A minibinder against HupD, one step at a time

The surface the binder covered was a largely helical patch, rich in leucine and other hydrophobic side chains, with aspartates among them. It belonged to the hydrogenase expression/formation protein HupD from a Rhodospirillaceae bacterium, and its partner was a helical minibinder of 67 residues. Every structure and every shift in binding here was computed, not measured.

The target sequence was: MGALAAPGDAPRGVLILGLGNILLGDEGLGVRAAERLAERYELPEGVDVVDGGTTGFDLIEVLADRDRVIVLDAVDDDAGPGALVRLDQSAIPVGWTTKQSHHQLGLGDVLAALTLLDLAPNAITVLGLVPVDLELGLALSPAVAAQLDTLVDAAVAELGGLGVTLVPRQAVPA

The binder began as: KRRELAYFYSLLDDEGKLIFFDAVREYQAKGIDTNEAILRVLREHFSDYINNPEFAKAIREVEKELQ

In silico complex, binder last:
Amino acid sequence: MGALAAPGDAPRGVLILGLGNILLGDEGLGVRAAERLAERYELPEGVDVVDGGTTGFDLIEVLADRDRVIVLDAVDDDAGPGALVRLDQSAIPVGWTTKQSHHQLGLGDVLAALTLLDLAPNAITVLGLVPVDLELGLALSPAVAAQLDTLVDAAVAELGGLGVTLVPRQAVPA
Amino acid sequence: KRRELAYFYSLLDDEGKLIFFDAVREYQAKGIDTNEAILRVLREHFSDYINNPEFAKAIREVEKELQ
Repeated sequence: MGALAAPGDAPRGVLILGLGNILLGDEGLGVRAAERLAERYELPEGVDVVDGGTTGFDLIEVLADRDRVIVLDAVDDDAGPGALVRLDQSAIPVGWTTKQSHHQLGLGDVLAALTLLDLAPNAITVLGLVPVDLELGLALSPAVAAQLDTLVDAAVAELGGLGVTLVPRQAVPA
Repeated sequence: KRRELAYFYSLLDDEGKLIFFDAVREYQAKGIDTNEAILRVLREHFSDYINNPEFAKAIREVEKELQ
């Protein structure tokens, strides 16, 4: 479900963007949270959930001209393992990244590029969990795994503050 | 909105996108106006695209805004 919606000519509405590398433990928590949100909720018209993978310029078209972007990602912070962190646009300067990457542009750089293109979103918020384990592996650390639903719930609440109420999906028997 | 520039930008690979972004920022740090910085970077770093119609459209779009 990586490409839930294609870029279009009409106003883009709200984007939930999961970032991170699911092969590096907790670094993939944002993608995991976005997947869980999309699995649990029906997405109304005007709301897209996208697996953005690692941060990079490939995201320009996904982010372009959005009314609101909610990024889900691992975020370094002193609040301790698995803590929920919320950052607004003022906390995302040029060069800022949620994780250490020598050869990849961070979210701040992508947003700066969108500004150069006059396609920056109207507003952006980052919701994250403080990672514990970034080593090679598919599993989330226990501390992060225990908080993944908290991150999903925070994203739902953020949408609620924008007047968007998500409808839970019906469970489908196997 | 800079749709022609955005489209041309989208045709670049990751390395090209990084070159564009870093070069524009370097000019901006020297106090060059953003539109002028973009034009200098397109002409200096992406001249291999001179025969690409999307490049030409991007140049014209930014030139129109430079006034």

In the starting model, the binder's opening loop and first helix lay against target Leu117 and formed salt bridges with target Asp65. Its second helix reached target Phe57, Asp109 and Leu116. Each step altered the best design so far, which I will call the parent sequence.

In step one, Ser47Lys was checked in silico and looked like a wash. Binder Ser47, in the third helix, had no lasting contact with the target, so there was perhaps little to lose, although the variant's placement was uncertain. The parent sequence stayed.

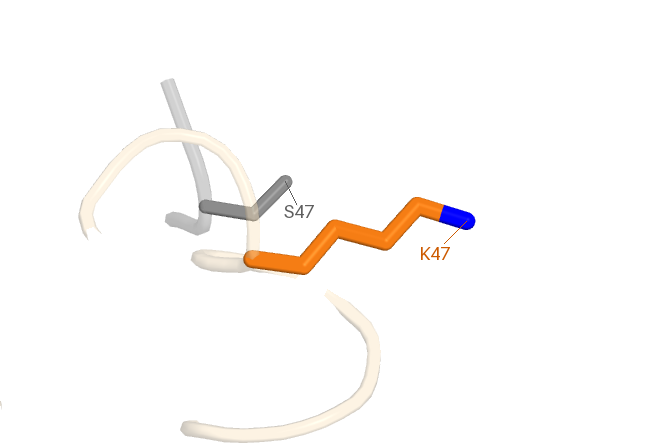
Ser47Lys is shown with the old side chain gray and the new one orange; target residues, blue in other close-ups, are too distant to appear. Here and below, any dashes link polar atoms that lie close in one sampled model; the text counts only contacts that most of the models share.

Versus the parent sequence, step two's variant, with Lys1His, Arg2Gln, Lys17Leu and Arg25Lys, was predicted to be the weaker binder. Binder Lys1 and Arg25 had paired with target Asp65 and Asp109, while Arg2 had hydrogen-bonded to the target's backbone. Removing three positive charges may have suited this acidic site poorly, but the variant could not be placed reliably.

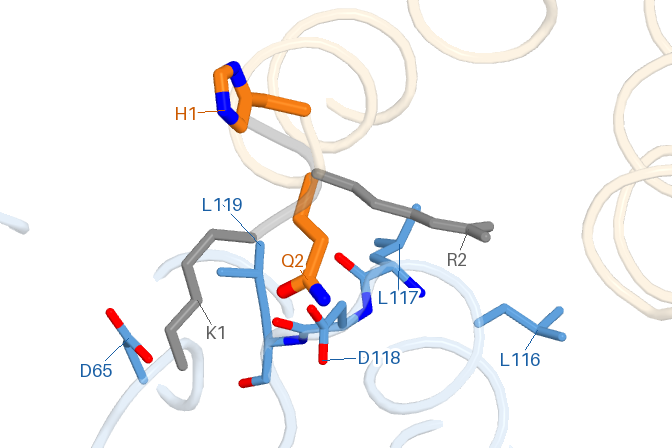
Arg2Gln and Lys1His are overlaid on the earlier pose, near target Asp65 and Leu116 through Leu119.

After Leu5Glu, Tyr9Arg, Arg25Tyr and Ile38Pro in step three, the binder was expected to hold on more loosely than the parent sequence. Binder Leu5 and Tyr9 had both rested on target Leu117, and both became charged. Tyrosine could not keep the salt bridge to target Asp109, and proline tends to break helices, so any of the four could have contributed.

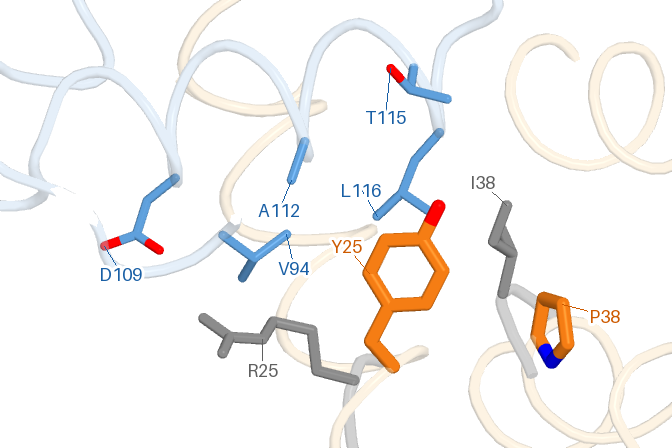
Arg25Tyr and Ile38Pro are laid onto the earlier pose, with target Val94, Asp109 and Leu116.

Step four examined Arg3Lys, and the computed result was a gain in binding. The arginine had formed a salt bridge with target Asp65, whereas the lysine only grazed target Gly8. Elsewhere, binder Asp14 met target Phe57 as binder Phe21 left it, and binder Lys1 left target Leu119. These contacts did not readily explain the gain. Lys3 was carried forward.

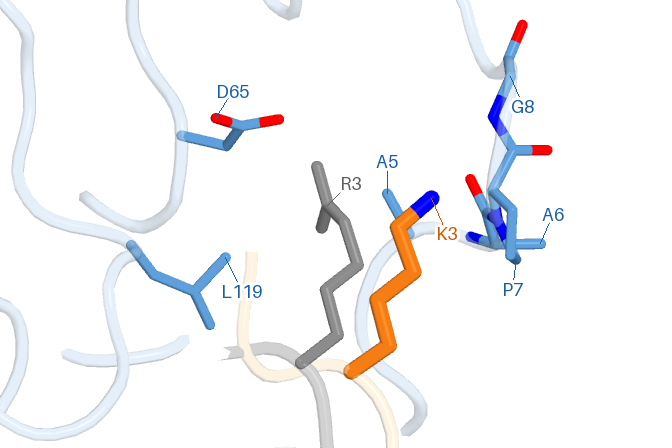
Arg3Lys is shown with target Pro7, Gly8, Asp65 and Leu119.

Step five assessed Lys1Asn, Lys3Tyr, Phe20Ile and Arg25His, and the binder was predicted to underperform the parent sequence by a wide margin. Binder Arg25 had lain against target Val94 and paired with Asp109. Histidine, shorter and mostly neutral, was probably a poor substitute, though four changes and an unresolved pose left the cause open.

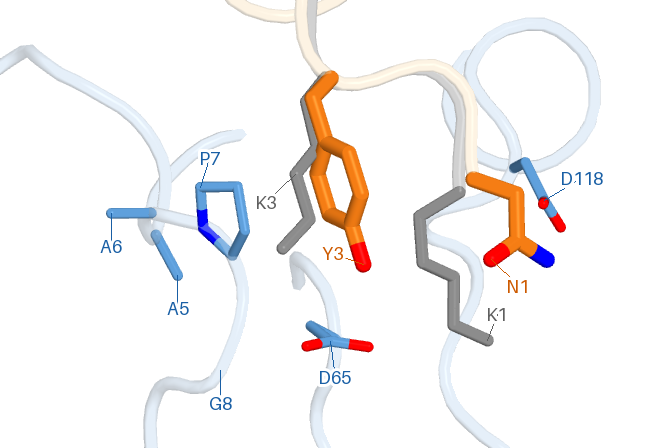
Lys3Tyr and Lys1Asn are overlaid on the earlier pose, near target Gly8, Asp65 and Asp118.

In step six, Gln28Ser was checked computationally and looked like a large downgrade. Binder Gln28, in the second helix, had only brushed target Leu116, and the variant had no dependable pose. So faint a contact did not account for so large a loss.

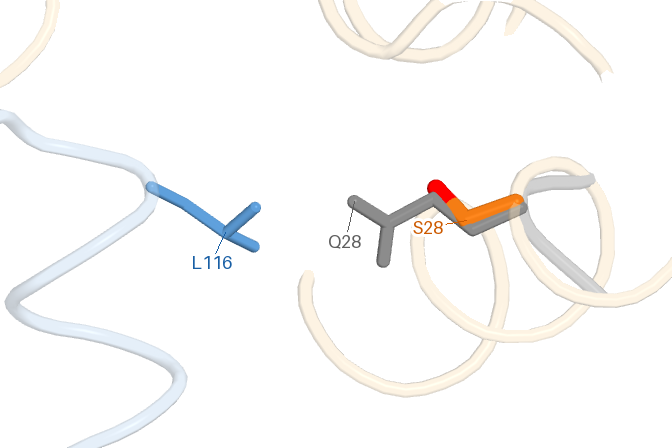
Gln28Ser is laid onto the earlier pose beside target Leu116.

Against the parent sequence, step seven's Leu18Glu variant was modelled as the weaker binder. Binder Leu18, also in the second helix, had nestled against target Phe57 and Leu105. In this sequence, glutamate may have failed to replace that hydrophobic contact, though its own position was uncertain.

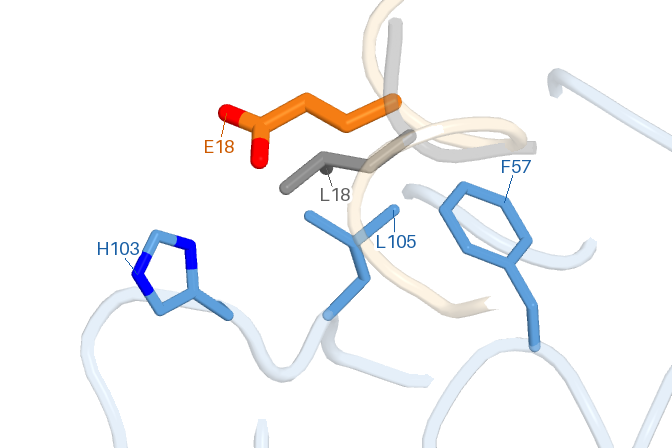
Leu18Glu is shown with target Phe57, His103 and Leu105.

After Lys1Arg and Leu18Glu in step eight, the predicted grip was again looser than that of the parent sequence. Binder Lys1 had hydrogen-bonded to target Asp118 through its backbone, which arginine could also do. Adding it neither rescued the glutamate variant nor produced a clear pose.

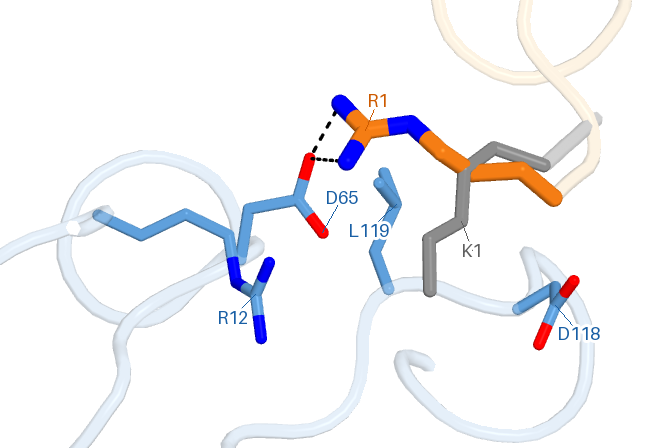
Lys1Arg is shown with target Arg12, Asp65, Asp118 and Leu119.

Step nine examined Leu18Glu with Ala37Glu, and the computed result was a large gain in binding. The binder shifted on the target. Its Glu18 still touched target Phe57 but not Leu105, while its Leu5, Tyr9 and Phe20 picked up target Leu116, Leu4 and Leu117, respectively. Binder Phe21 lost target Ala112, and binder Val24 lost target Leu116.

Because Leu18Glu alone had fared worse on the same parent sequence, the difference came from adding Ala37Glu. Yet that third-helix position made no stable target contact before or after, so its effect was presumably indirect, and it was not tested alone. Both changes were kept.

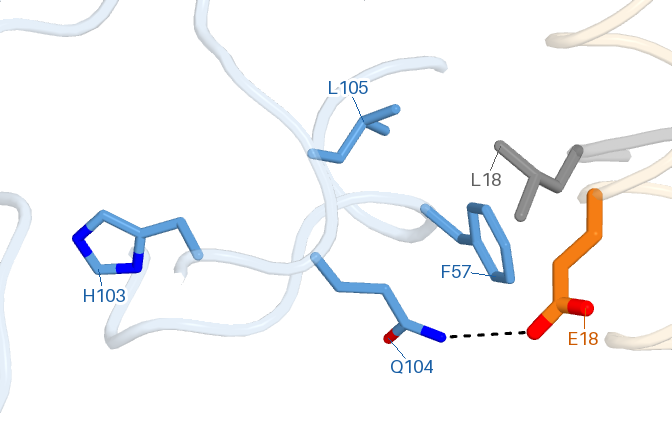
Leu18Glu is shown with target Phe57, His103, Gln104 and Leu105.

Step ten assessed Asp14Leu, and the binder was predicted to perform like the parent sequence. Both side chains leaned on target Phe57, suggesting that this contact did not depend on charge. Binder Tyr9 slipped off target Leu4 at no apparent cost. Asp14 stayed.

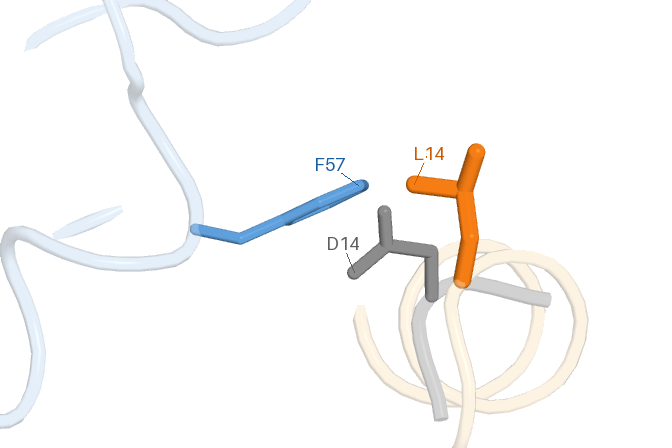
Asp14Leu is shown beside target Phe57.

In step eleven, Glu18Asp was checked in silico and came out about even. The shorter side chain kept both the negative charge and the contact with target Phe57, so the extra length seemed to matter little. Glu18 stayed.

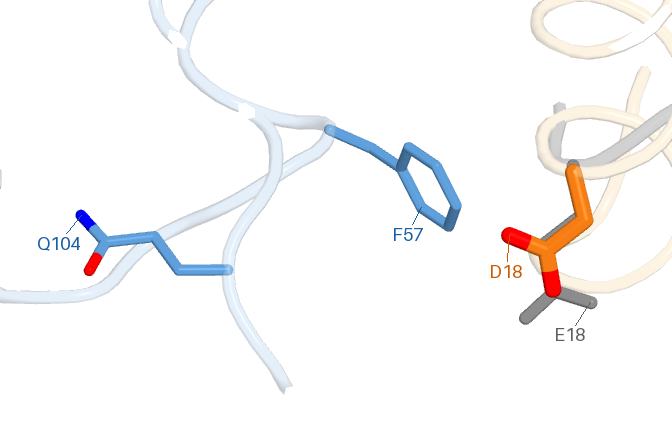
Glu18Asp is shown with target Phe57 and Gln104.

Versus the parent sequence, step twelve's variant, with Arg2Ile and Tyr27Phe, was predicted to be far weaker. Binder Arg2 had hydrogen-bonded to the backbone of target Leu116 and lain along Leu117 and Asp118, whereas binder Tyr27 only skimmed Leu116. An isoleucine side chain cannot donate that bond, making it the likelier cause, although no trustworthy pose emerged.

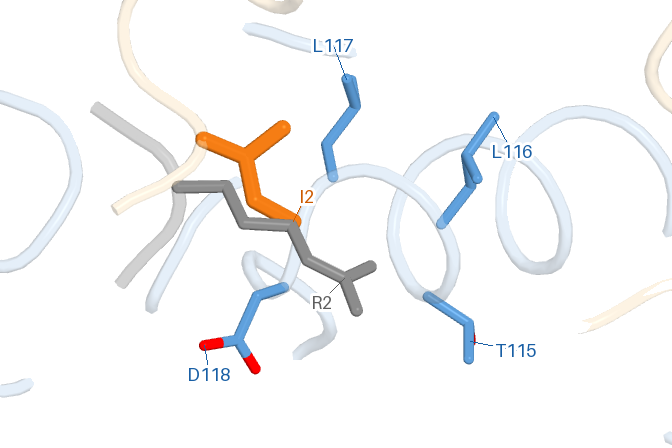
Arg2Ile is shown with target Thr115 through Asp118.

After Lys3Leu and Leu5Arg in step thirteen, the binder was expected to hold on much more loosely, and its placement was unclear. Binder Lys3 had no persistent contact by then, but Leu5 had sat against target Leu116 and Leu117. Putting a charge against two leucines plausibly did the damage, though it was not isolated.

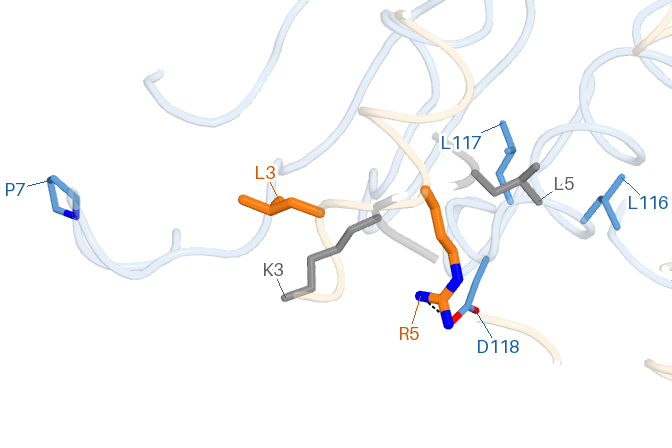
Leu5Arg and Lys3Leu are shown with target Pro7, Leu116 and Leu117.

Step fourteen examined Lys1Arg, Lys17Gln, Glu18Gln and Phe20Ala, and the computed result was a large loss of binding. Binder Lys17 and Glu18 had touched target Phe57, and binder Phe20 had covered target Leu117. Trimming that ring to a methyl group may have left a gap, but no reliable pose was available to confirm it.

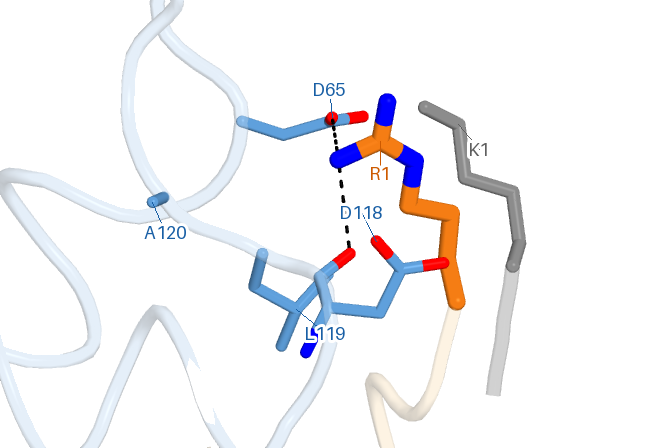
Lys1Arg is shown with target Asp65, Asp118, Leu119 and Ala120.

Step fifteen assessed Lys1Arg, Tyr27Leu, Gln28Ser and Lys57Glu, and the binder was predicted to outperform the parent sequence. Binder Leu27 settled onto target Leu116, which tyrosine had hardly reached. Binder Arg1 gave up the salt bridge to target Asp65 but added a hydrogen bond to the backbone of Asp118. Binder Ser28 kept target Val94 and lost Ala112, binder Tyr9 left target Leu4, and binder position 57 remained off the interface.

Closer leucine packing and the added hydrogen bond were plausible contributors, but neither was isolated. Gln28Ser had been costly alone, so its effect may have depended on context. All four changes were carried forward.

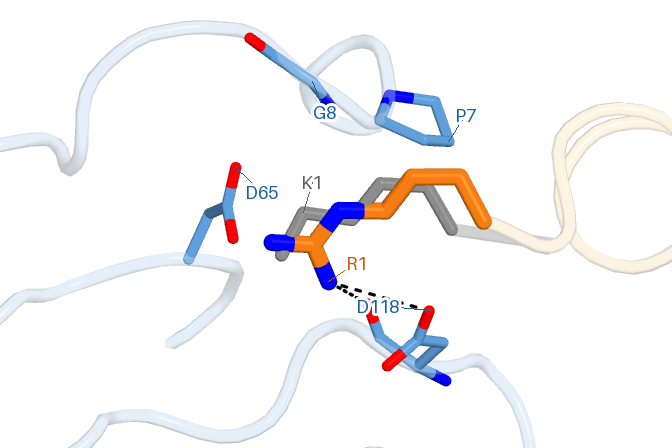
Lys1Arg is shown with target Pro7, Gly8, Asp65 and Asp118.

In step sixteen, Arg1Met, Arg2Lys, Phe21Ile and Val24Ile were checked computationally and looked like a steep downgrade. Binder Phe21 had sat among target Phe57, Ile60, Leu105, Asp109, Val110 and Ala113, with binder Val24 against Ala112 and Ala113. Isoleucine probably could not fill the ring's space, and the opening loop's hydrogen bonds may also have suffered. The new arrangement was unresolved.

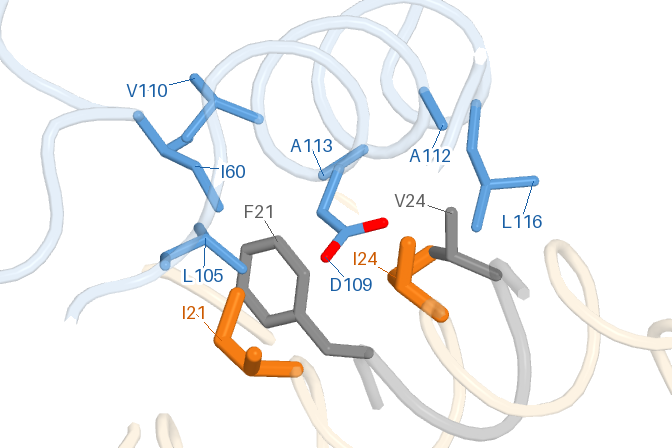
Phe21Ile and Val24Ile are shown with target Ile60, Leu105, Val110, Ala112 and Ala113.

Against the parent sequence, step seventeen's variant, with Arg2Val, Ala6Thr, Asp14Val and Phe21Met, was modelled as a far weaker binder with no settled pose. Binder position 14 had already tolerated leucine, and Ala6 made only glancing contacts. Suspicion therefore fell on losing the binder's Phe21 ring and the hydrogen bond from its Arg2 to target Leu116.

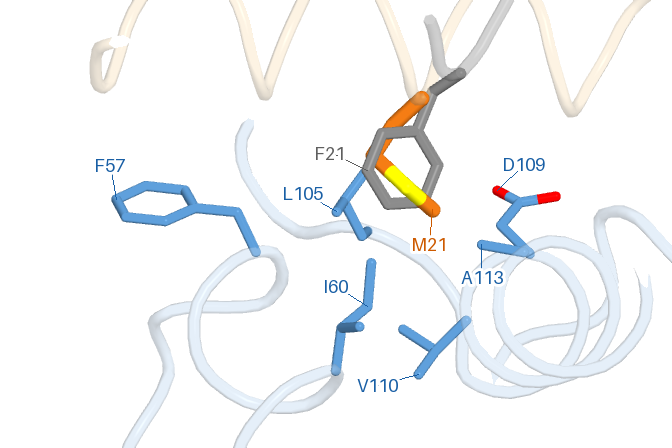
Phe21Met is shown with target Phe57, Ile60, Leu105, Asp109, Val110 and Ala113.

After Lys3Glu, Leu5Phe, Asp14Asn and Ile38Ala in step eighteen, the predicted hold was far looser than that of the parent sequence. Binder Leu5 and Ile38 had both pressed against target Leu116. Enlarging one and shrinking the other may have spoiled that fit, although the variant could not be positioned with confidence.

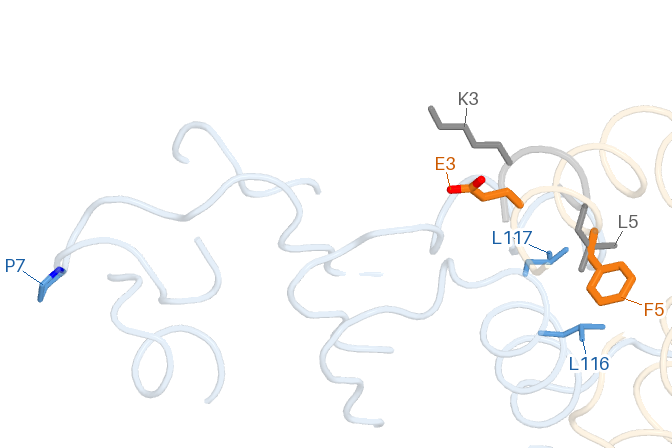
Leu5Phe and Lys3Glu are shown with target Pro7, Leu116 and Leu117.

The best design overall came from step fifteen: RRKELAYFYSLLDDEGKEIFFDAVRELSAKGIDTNEEILRVLREHFSDYINNPEFAEAIREVEKELQ

It carried Lys1Arg, Arg3Lys, Leu18Glu, Tyr27Leu, Gln28Ser, Ala37Glu and Lys57Glu. Its interface was modelled with confidence, and it was predicted to bind far better than the starting design.

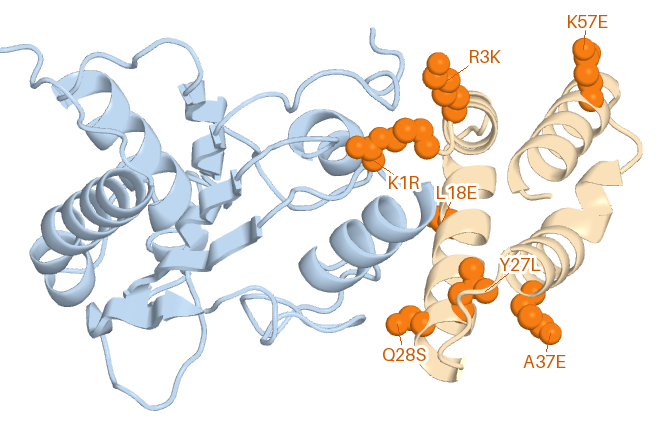
The whole final complex is shown with the target pale blue, the binder pale orange and the side chains that differ from the start as orange spheres.

So what did this target want? The predictions favored an aromatic ring at binder position 21, amid target Phe57, Ile60, Leu105 and Val110, with the binder's small Val24 against target Ala112 and Ala113. They favored hydrophobic cover for target Leu116 and Leu117, supplied by binder Leu5, Phe20, Leu27 and Ile38, while binder Tyr9 covered target Ile60. Around that core, binder Arg1 and Arg2 hydrogen-bonded to the target's backbone, and Arg25 paired with target Asp109. Binder position 14 accepted aspartate or leucine, and position 18 accepted either acid once Glu37 was present.

The predictions disfavored variants that put a charge at binder position 5, removed the rings at 20 or 21, or replaced Arg2 or Arg25. Those changes always came in groups, so each warning remained an inference. Together they pointed toward keeping the hydrophobic center well filled and uncharged, with arginines reaching the polar groups at its edges.